The target is a DUF2007 domain-containing protein from Sphingosinicellaceae.

Target sequence: MALVELETLYDVALAEIMRSALEADGIPAMLFESNFGSLIGGGFPGIRLMVLEDDVAAARRALDLPAIQASN

Starting nanobody, numbered sequentially along the chain: QVQLQESGGGLVQAGGSLRLSCAASGRTSSIHAVGWFRQAPGTEREFVAAITWKGGSTYYADSVKGRFTISIDKAKNTVYLQMNSLKPEDTAVYYCAALTLDPLGRPSLYWGQGTQVTVSS

Computed backbone of the complex, before any changes:
């Protein structure tokens, strides 16, 4: 089962609460460090919010309550 | 655009209990989840517990499972943290944080000012 990225985040506490919200809904989620190269430029490395491929649709709905993809 | 105010901290003996409150105001319809974090002097901030705003589903750090309970009263826009069986290791400033999603789908956190919990042995 492959892990896929839902989003890259730049605030550790934000990443933690988003992961915990998914876990609260029964969706396993992990946080991975994104890119060490951005530290050379003085930026904070991104945090990748990762879920199992089969859980992507459920995770998007858990984090995005109003079905926002209905219109462009 | 969301303001949070913690209350309920204080001094308590080990084994005792406290209930923290996190009252939300402003654009509370944008809140998706609320979490509690804590930080003791000389340590990194630590996740404690979170609750989803709509469904009320909860998640706890291992260090507090079975002792702390997070809950929500949506009519009062208030999240509670019931802390039982307190230990000196629970001594910290406790912060609530609200996860919001803006109209473009960008997540943000709004923080309270913190409330001190001191557990004496």
């Amino acid at each position: 089962m492959a892990l896929v990225e839902l989003e890259t985040l730049y605030d550790v506490a934000l990443a933690e609460i988003m992961r915990s919200a998914l876990e609260a809904d029964g969706i396993p989620a992990m946080l991975f460090e994104s890119n060490f190269g951005s530290l050379i430029g003085g930026g904070f490395p991104g945090i990748r919010l990762m879920v199992l491929e089969d859980d992507v649709a459920a995770a998007r709905r858990a984090l995005d309550l109003p079905a926002i993809q209905a219109s462009n | 655009q969301v303001q949070l105010q913690e209350s309920g901290g204080g001094l308590v003996q080990a084994g005792g209990s406290l209930r923290l409150s996190c009252a939300a105001s402003g654009r509370t319809s944008s809140i998706h989840a609320v979490g509690w974090f804590r930080q003791a002097p000389g340590t990194e901030r630590e996740f404690v517990a979170a609750i989803t705003w709509k469904g009320g589903s909860t998640y706890y750090a291992d260090s507090v499972k079975g002792r702390f309970t997070i809950s929500i009263d949506k009519a009062k826009n208030t999240v509670y943290l019931q802390m039982n069986s307190l230990k000196p290791e629970d001594t910290a400033v406790y912060y609530c944080a609200a996860l919001t999603l803006d109209p473009l789908g960008r997540p943000s956190l709004y923080w309270g000012q913190g409330t001190q919990v001191t557990v004496s042995s």

All structures and binding effects described here are computed, not measured.

The first round substitutes H32E in the binder's CDR1 and T52H in its CDR2. H32 only grazes target L63, and T52 rests on target A21. Computed binding goes down, so the starting design remains the current lead. H52 extends to target D25, and binder K54 gains a salt bridge with target D64, but E32 also lies against D64. Repulsion between those carboxylates is a plausible cost, although the histidine may share the blame.

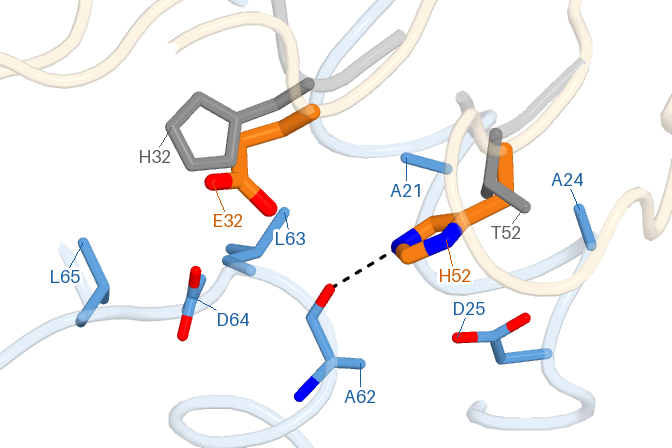
T52H and H32E near target A21, D25, L63 and D64, with old side chains in gray, new ones in orange and target residues in blue. Each close-up shows one of several predicted models, with close polar atoms joined by dashes; the description keeps to bonds found in a majority of the models.

Round two pairs H32N with S108D in CDR3. The old side chains make only marginal contact, H32 with target L63 and S108 with target L14. Predicted binding is improved, and both substitutions enter the current lead. N32 sits against L63 and hydrogen bonds to target D64 and the backbone of target A62, while D108 stays peripheral. The asparagine is the likelier contributor, since a neutral amide can donate hydrogen bonds where a glutamate meets a like charge.

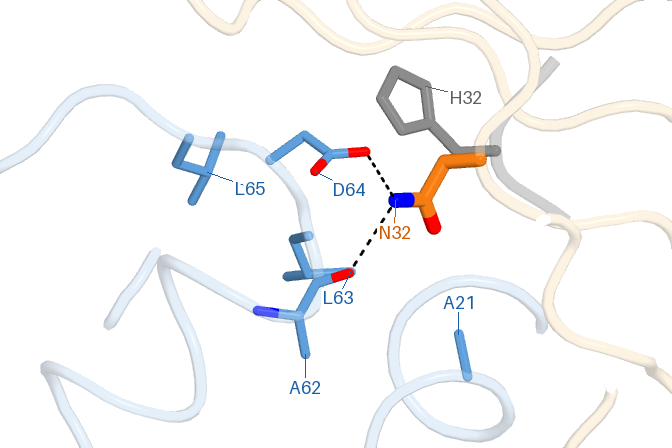
H32N beside target A62, L63 and D64.

Round three makes two CDR3 substitutions, L99Y and L101R. L99 lies on target I17 and M18, and L101 on target L63 and D64. The variant is a better predicted binder and becomes the current lead. Y99 keeps the leucine's contacts, adds target L14 and L63, and hydrogen bonds to the L63 backbone. R101 bonds to that backbone too, lies along target D64 and L65, and forms a salt bridge with target E7. Binder P107 loses contact with M18. Broader hydrophobic coverage and a complementary charge could both help, and this round does not separate them.

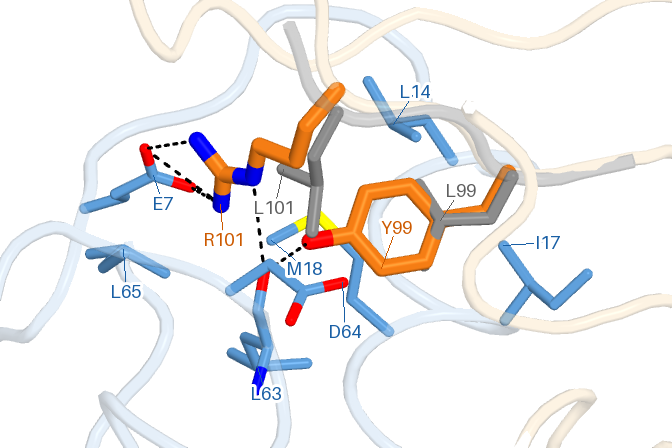
L99Y and L101R among target E7, L14, I17, M18, L63, D64 and L65.

Round four tries Y99A and R101N, replacing the ring that spans target L14, I17, M18 and L63 and the arginine that pairs with target E7. Computed binding falls sharply, and the lead is kept. The variant cannot be placed reliably on the target, so its contacts are unknown. Removing nonpolar surface and a positive charge together may leave CDR3 with too little to hold it.

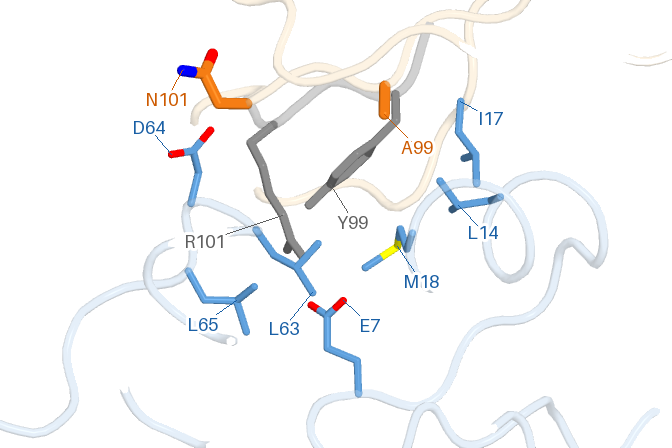
Y99A and R101N laid onto the earlier design's pose, near target E7, L14, I17, M18 and L63.

Round five makes a single substitution in CDR1, A33T, where the alanine just reaches target I17 and A21. It is computed to be favorable and is carried forward. T33 makes fuller contact with both residues, suggesting that its small branched side chain fills space that alanine leaves open. The gain comes even though binder R101 loses its hydrogen bond to the target L63 backbone.

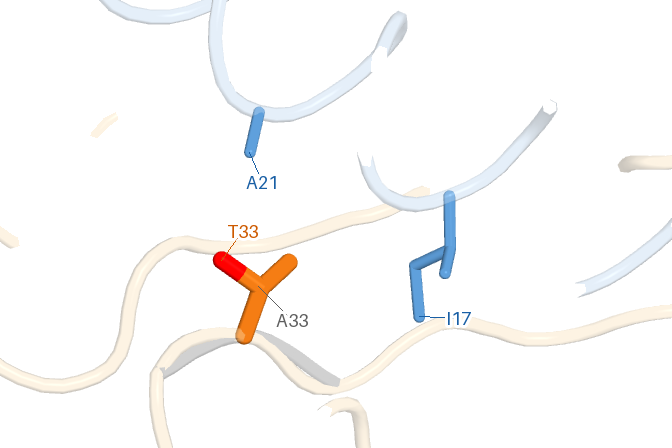
A33T next to target I17 and A21.

Round six combines Y59I in CDR2 with G105V in CDR3. Y59 lies across target S20, E23 and A24 and hydrogen bonds to target R19, while G105 brushes target P66. Predicted binding is reduced, and neither is retained. I59 keeps the contacts with S20, E23 and A24 but has no polar group for R19, and V105 makes no consistent contact. The lost hydrogen bond may explain the drop, though valine could also disturb the loop.

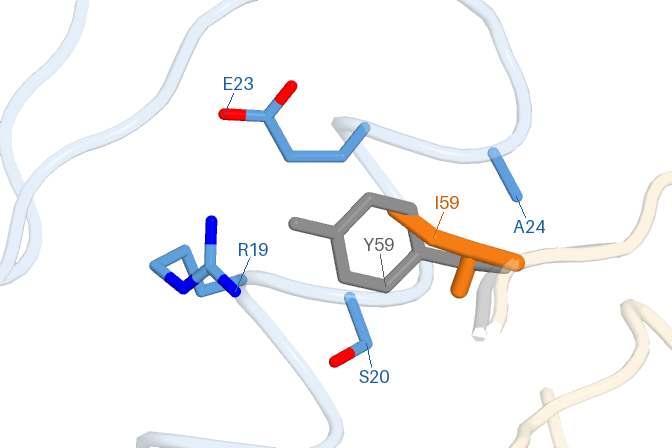
Y59I over target R19, S20, E23 and A24.

Round seven tests A50Y in CDR2, where the alanine is in faint contact with target S20. This is a far poorer predicted binder, with no dependable bound arrangement, and it is set aside. The likely problem is room: an alanine already within reach of the target helix may have no space to grow into an aromatic ring.

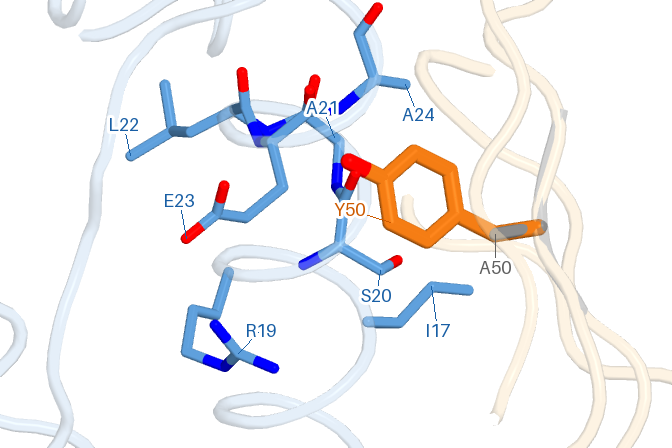
A50Y laid onto the earlier design's pose, facing target I17, S20, A21 and A24.

Round eight introduces S57L in CDR2 and G105A in CDR3. S57 touches target A24 and hydrogen bonds to target D25, and G105 grazes target P66. Predicted binding is essentially unchanged, so the lead stands. L57 rests against A24 and D25 without the hydrogen bond, and A105 has no stable partner. Unless the two effects cancel, the serine's bond is replaceable.

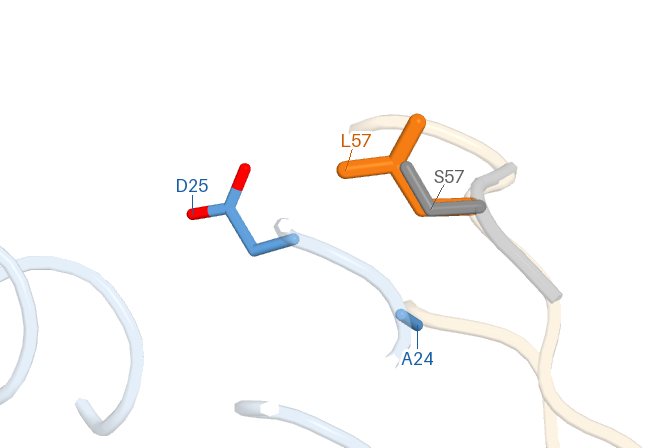
S57L beside target A24 and D25.

In round nine the substitution is D108N, at a CDR3 position that only skims target L14. Computed binding stays level, and D108 is kept. N108 is just as peripheral, so the charge here seems to matter little. This supports the inference that H32N supplies the gain in round two.

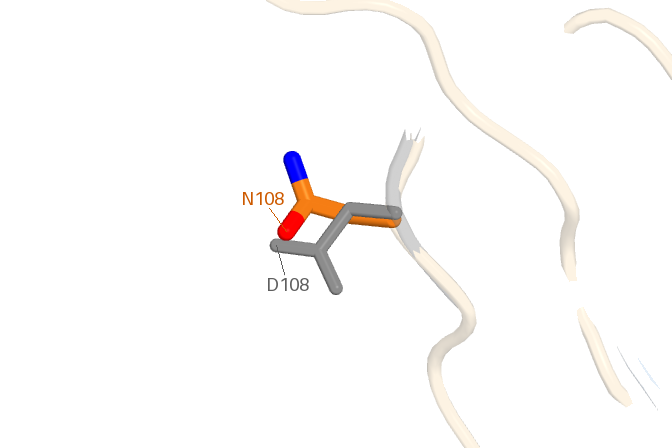
D108N, with no target residue close enough to be drawn.

Round ten applies Y99Q and R101W. In the current lead, Y99 covers target L14, I17, M18 and L63, while R101 pairs with target E7 and runs along D64 and L65. The combination is computed to be strongly unfavorable and is discarded. No trustworthy complex emerges. Tryptophan cannot form the salt bridge and glutamine is a polar match for a hydrophobic patch, but neither explanation is tested alone.

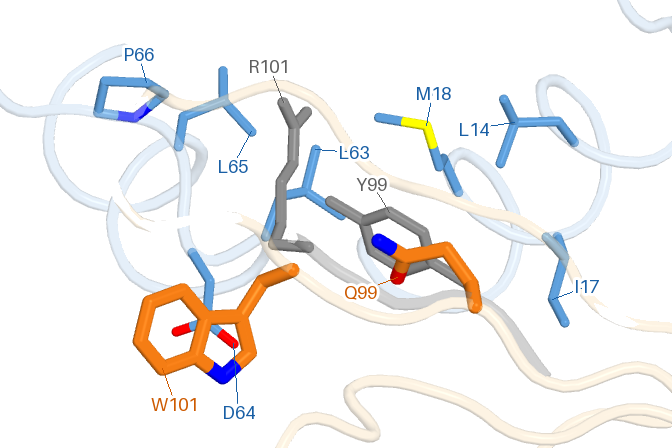
Y99Q and R101W laid onto the earlier design's pose, near target L14, I17, M18, L63, D64 and L65.

Round eleven joins Y59G to G105A. Y59 contacts target R19, S20, E23 and A24, and G105 lightly meets target P66. Computed binding goes down, leaving the lead in place. G59 retains only traces of contact with S20 and A24, and A105 again has no lasting partner. Since G105A also appears in the neutral variant of round eight, losing the tyrosine is the more probable cause.

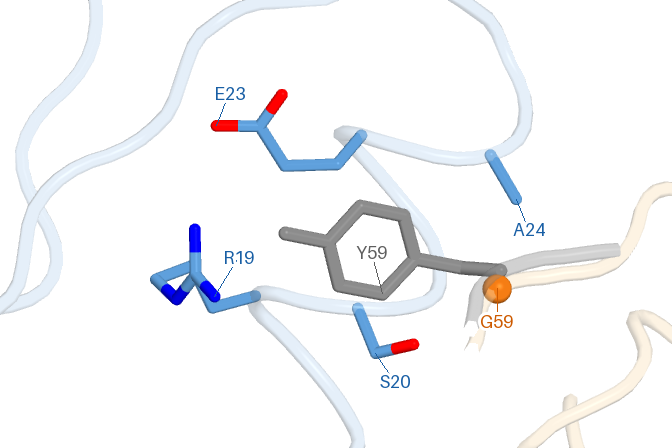
Y59G opposite target R19, S20, E23 and A24.

Round twelve enlarges two side chains with T33I and L109Y. T33 sits on target I17 and A21, and L109, in CDR3, on target A13, L14 and I17. Predicted binding is greatly reduced, and the pair is dropped. The model finds no convincing way to dock the variant. Both positions already meet the same helix, so crowding at either is plausible.

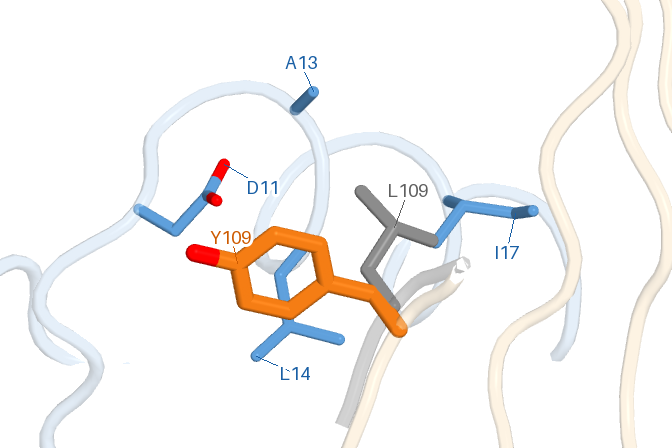
L109Y laid onto the earlier design's pose, near target D11, A13, L14 and I17.

Round thirteen brings G35T in CDR1 together with T52Y. G35 is at the edge of contact with target I17, and T52 leans on target A21. The result is a much poorer predicted binder, which is not taken forward. Yet T35 and binder F37 now contact I17, and Y52 reaches target A21, A24, D25 and A62, hydrogen bonding to the backbones of A21 and A62. Binder S57 loses its bond to D25, but that seems expendable in round eight. The contacts do not explain so large a drop, and strain from the added bulk is only a guess.

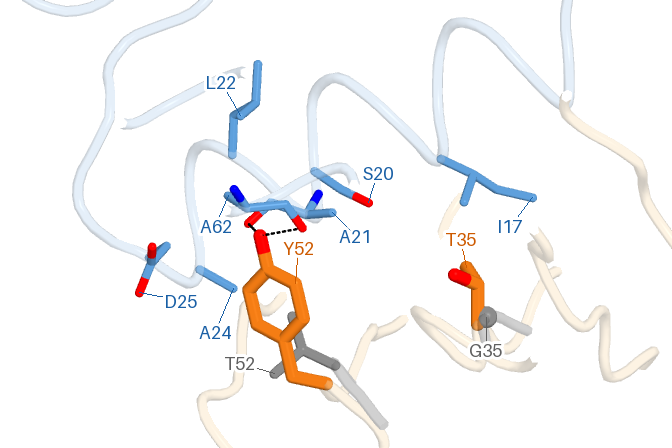
T52Y and G35T near target I17, A21, A24, D25 and A62.

Round fourteen couples T58I in CDR2 with Y99S. T58 scarcely reaches target A24, whereas Y99 spans target L14, I17, M18 and L63 and bonds to the L63 backbone. Computed binding holds about steady, and the lead is not replaced. I58 remains marginal, and S99 only brushes L14 and I17. Binder R101 regains its hydrogen bond to the L63 backbone, which may partly compensate. The tyrosine is evidently dispensable in this setting, which points toward the loss of R101 as a factor in rounds four and ten.

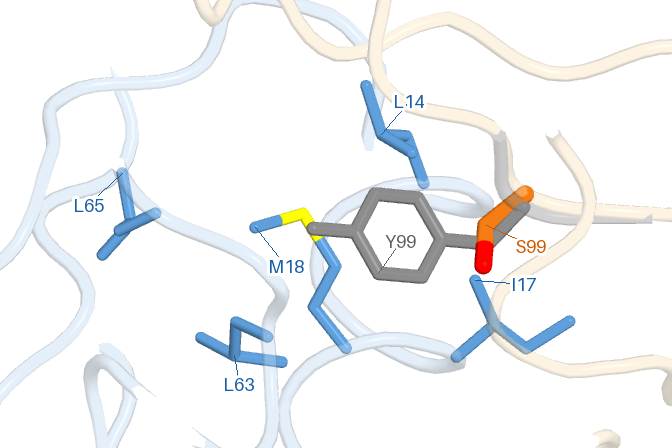
Y99S facing target L14, I17, M18 and L63.

Round fifteen tests S57R alone, replacing the serine that touches target A24 and hydrogen bonds to target D25. Predicted binding shows no clear change, so S57 stays. R57 contacts both residues and forms a salt bridge with D25. That ion pair may repay little more than the cost of desolvating and ordering a long side chain.

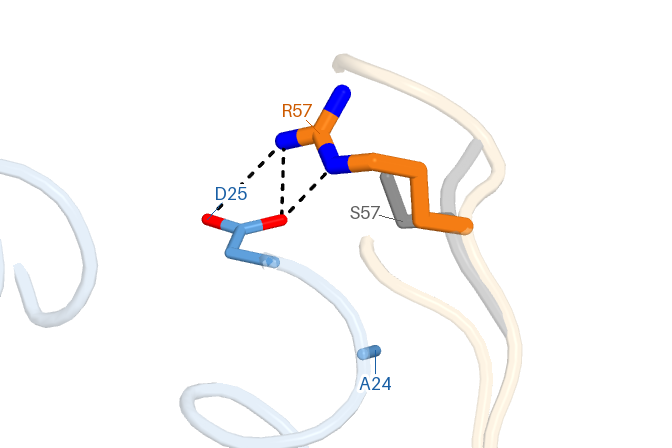
S57R alongside target A24 and D25.

Round sixteen makes S57P and Y99V. S57 meets target A24 and D25, and Y99 meets target L14, I17, M18 and L63. Computed binding drops steeply, and the lead is retained. P57 keeps only A24, and V99 keeps the hydrophobic patch except L63. Elsewhere on the binder, F37 gains target I17 and R101 gains contact and a backbone hydrogen bond with L63. However, N32 loses L63 and its bond to target A62, and L109 loses I17. Proline may distort CDR2, or valine may reseat CDR3, but the shifts cannot be assigned to either.

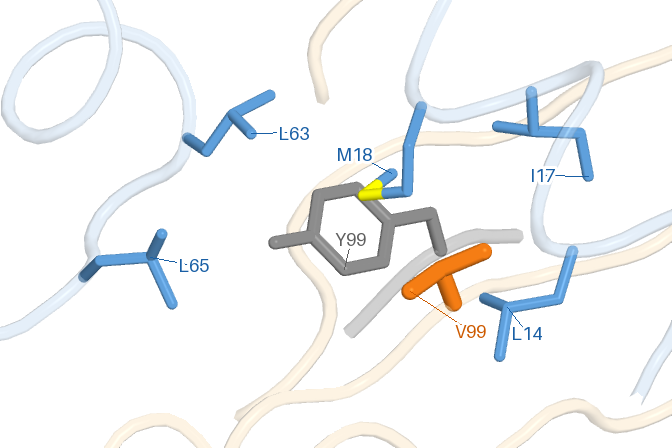
Y99V facing target L14, I17, M18 and L63.

The best design overall comes from round five and carries H32N, A33T, L99Y, L101R and S108D. It is a far better predicted binder than the starting nanobody, with a confidently modelled interface.

Final sequence: QVQLQESGGGLVQAGGSLRLSCAASGRTSSINTVGWFRQAPGTEREFVAAITWKGGSTYYADSVKGRFTISIDKAKNTVYLQMNSLKPEDTAVYYCAAYTRDPLGRPDLYWGQGTQVTVSS

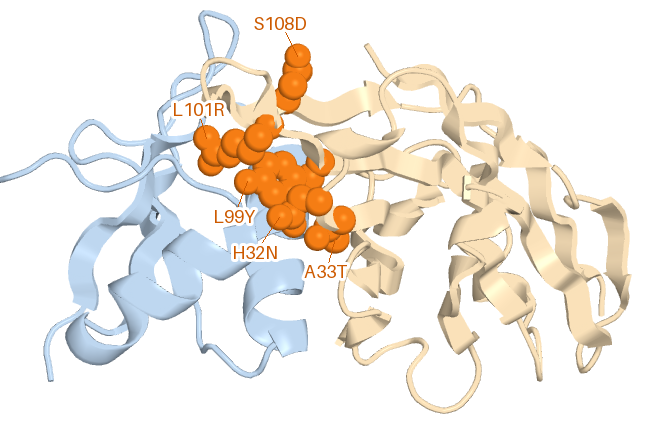
The final complex, with the target in pale blue, the binder in pale orange and side chains that differ from the start as orange spheres.

The predictions favor a binder that fits closely along the target helix from A13 to D25 and adds polar contacts around target A62 to D64 and E7. Along the helix, binder F37, F47, P107, L109 and W111 supply nonpolar surface, and the modestly sized T33 and T52 sit against target A21. Position 59 is best left as tyrosine, which offers both a broad ring and a hydrogen bond to target R19. Position 32 suits a neutral hydrogen bond donor, and position 101 a long, positive side chain that reaches target E7. Tyrosine at 99 covers the patch formed by target L14, I17, M18 and L63, although serine is tolerated in one variant that keeps R101. Positions 57, 58 and 108 accept some change with no predicted gain.

The predictions disfavor a large ring at binder position 50. On the weaker evidence of paired substitutions, they also argue against an acid at 32, proline at 57, replacing 99 and 101 together with neutral residues, and extra bulk at 33, 35, 52 or 109.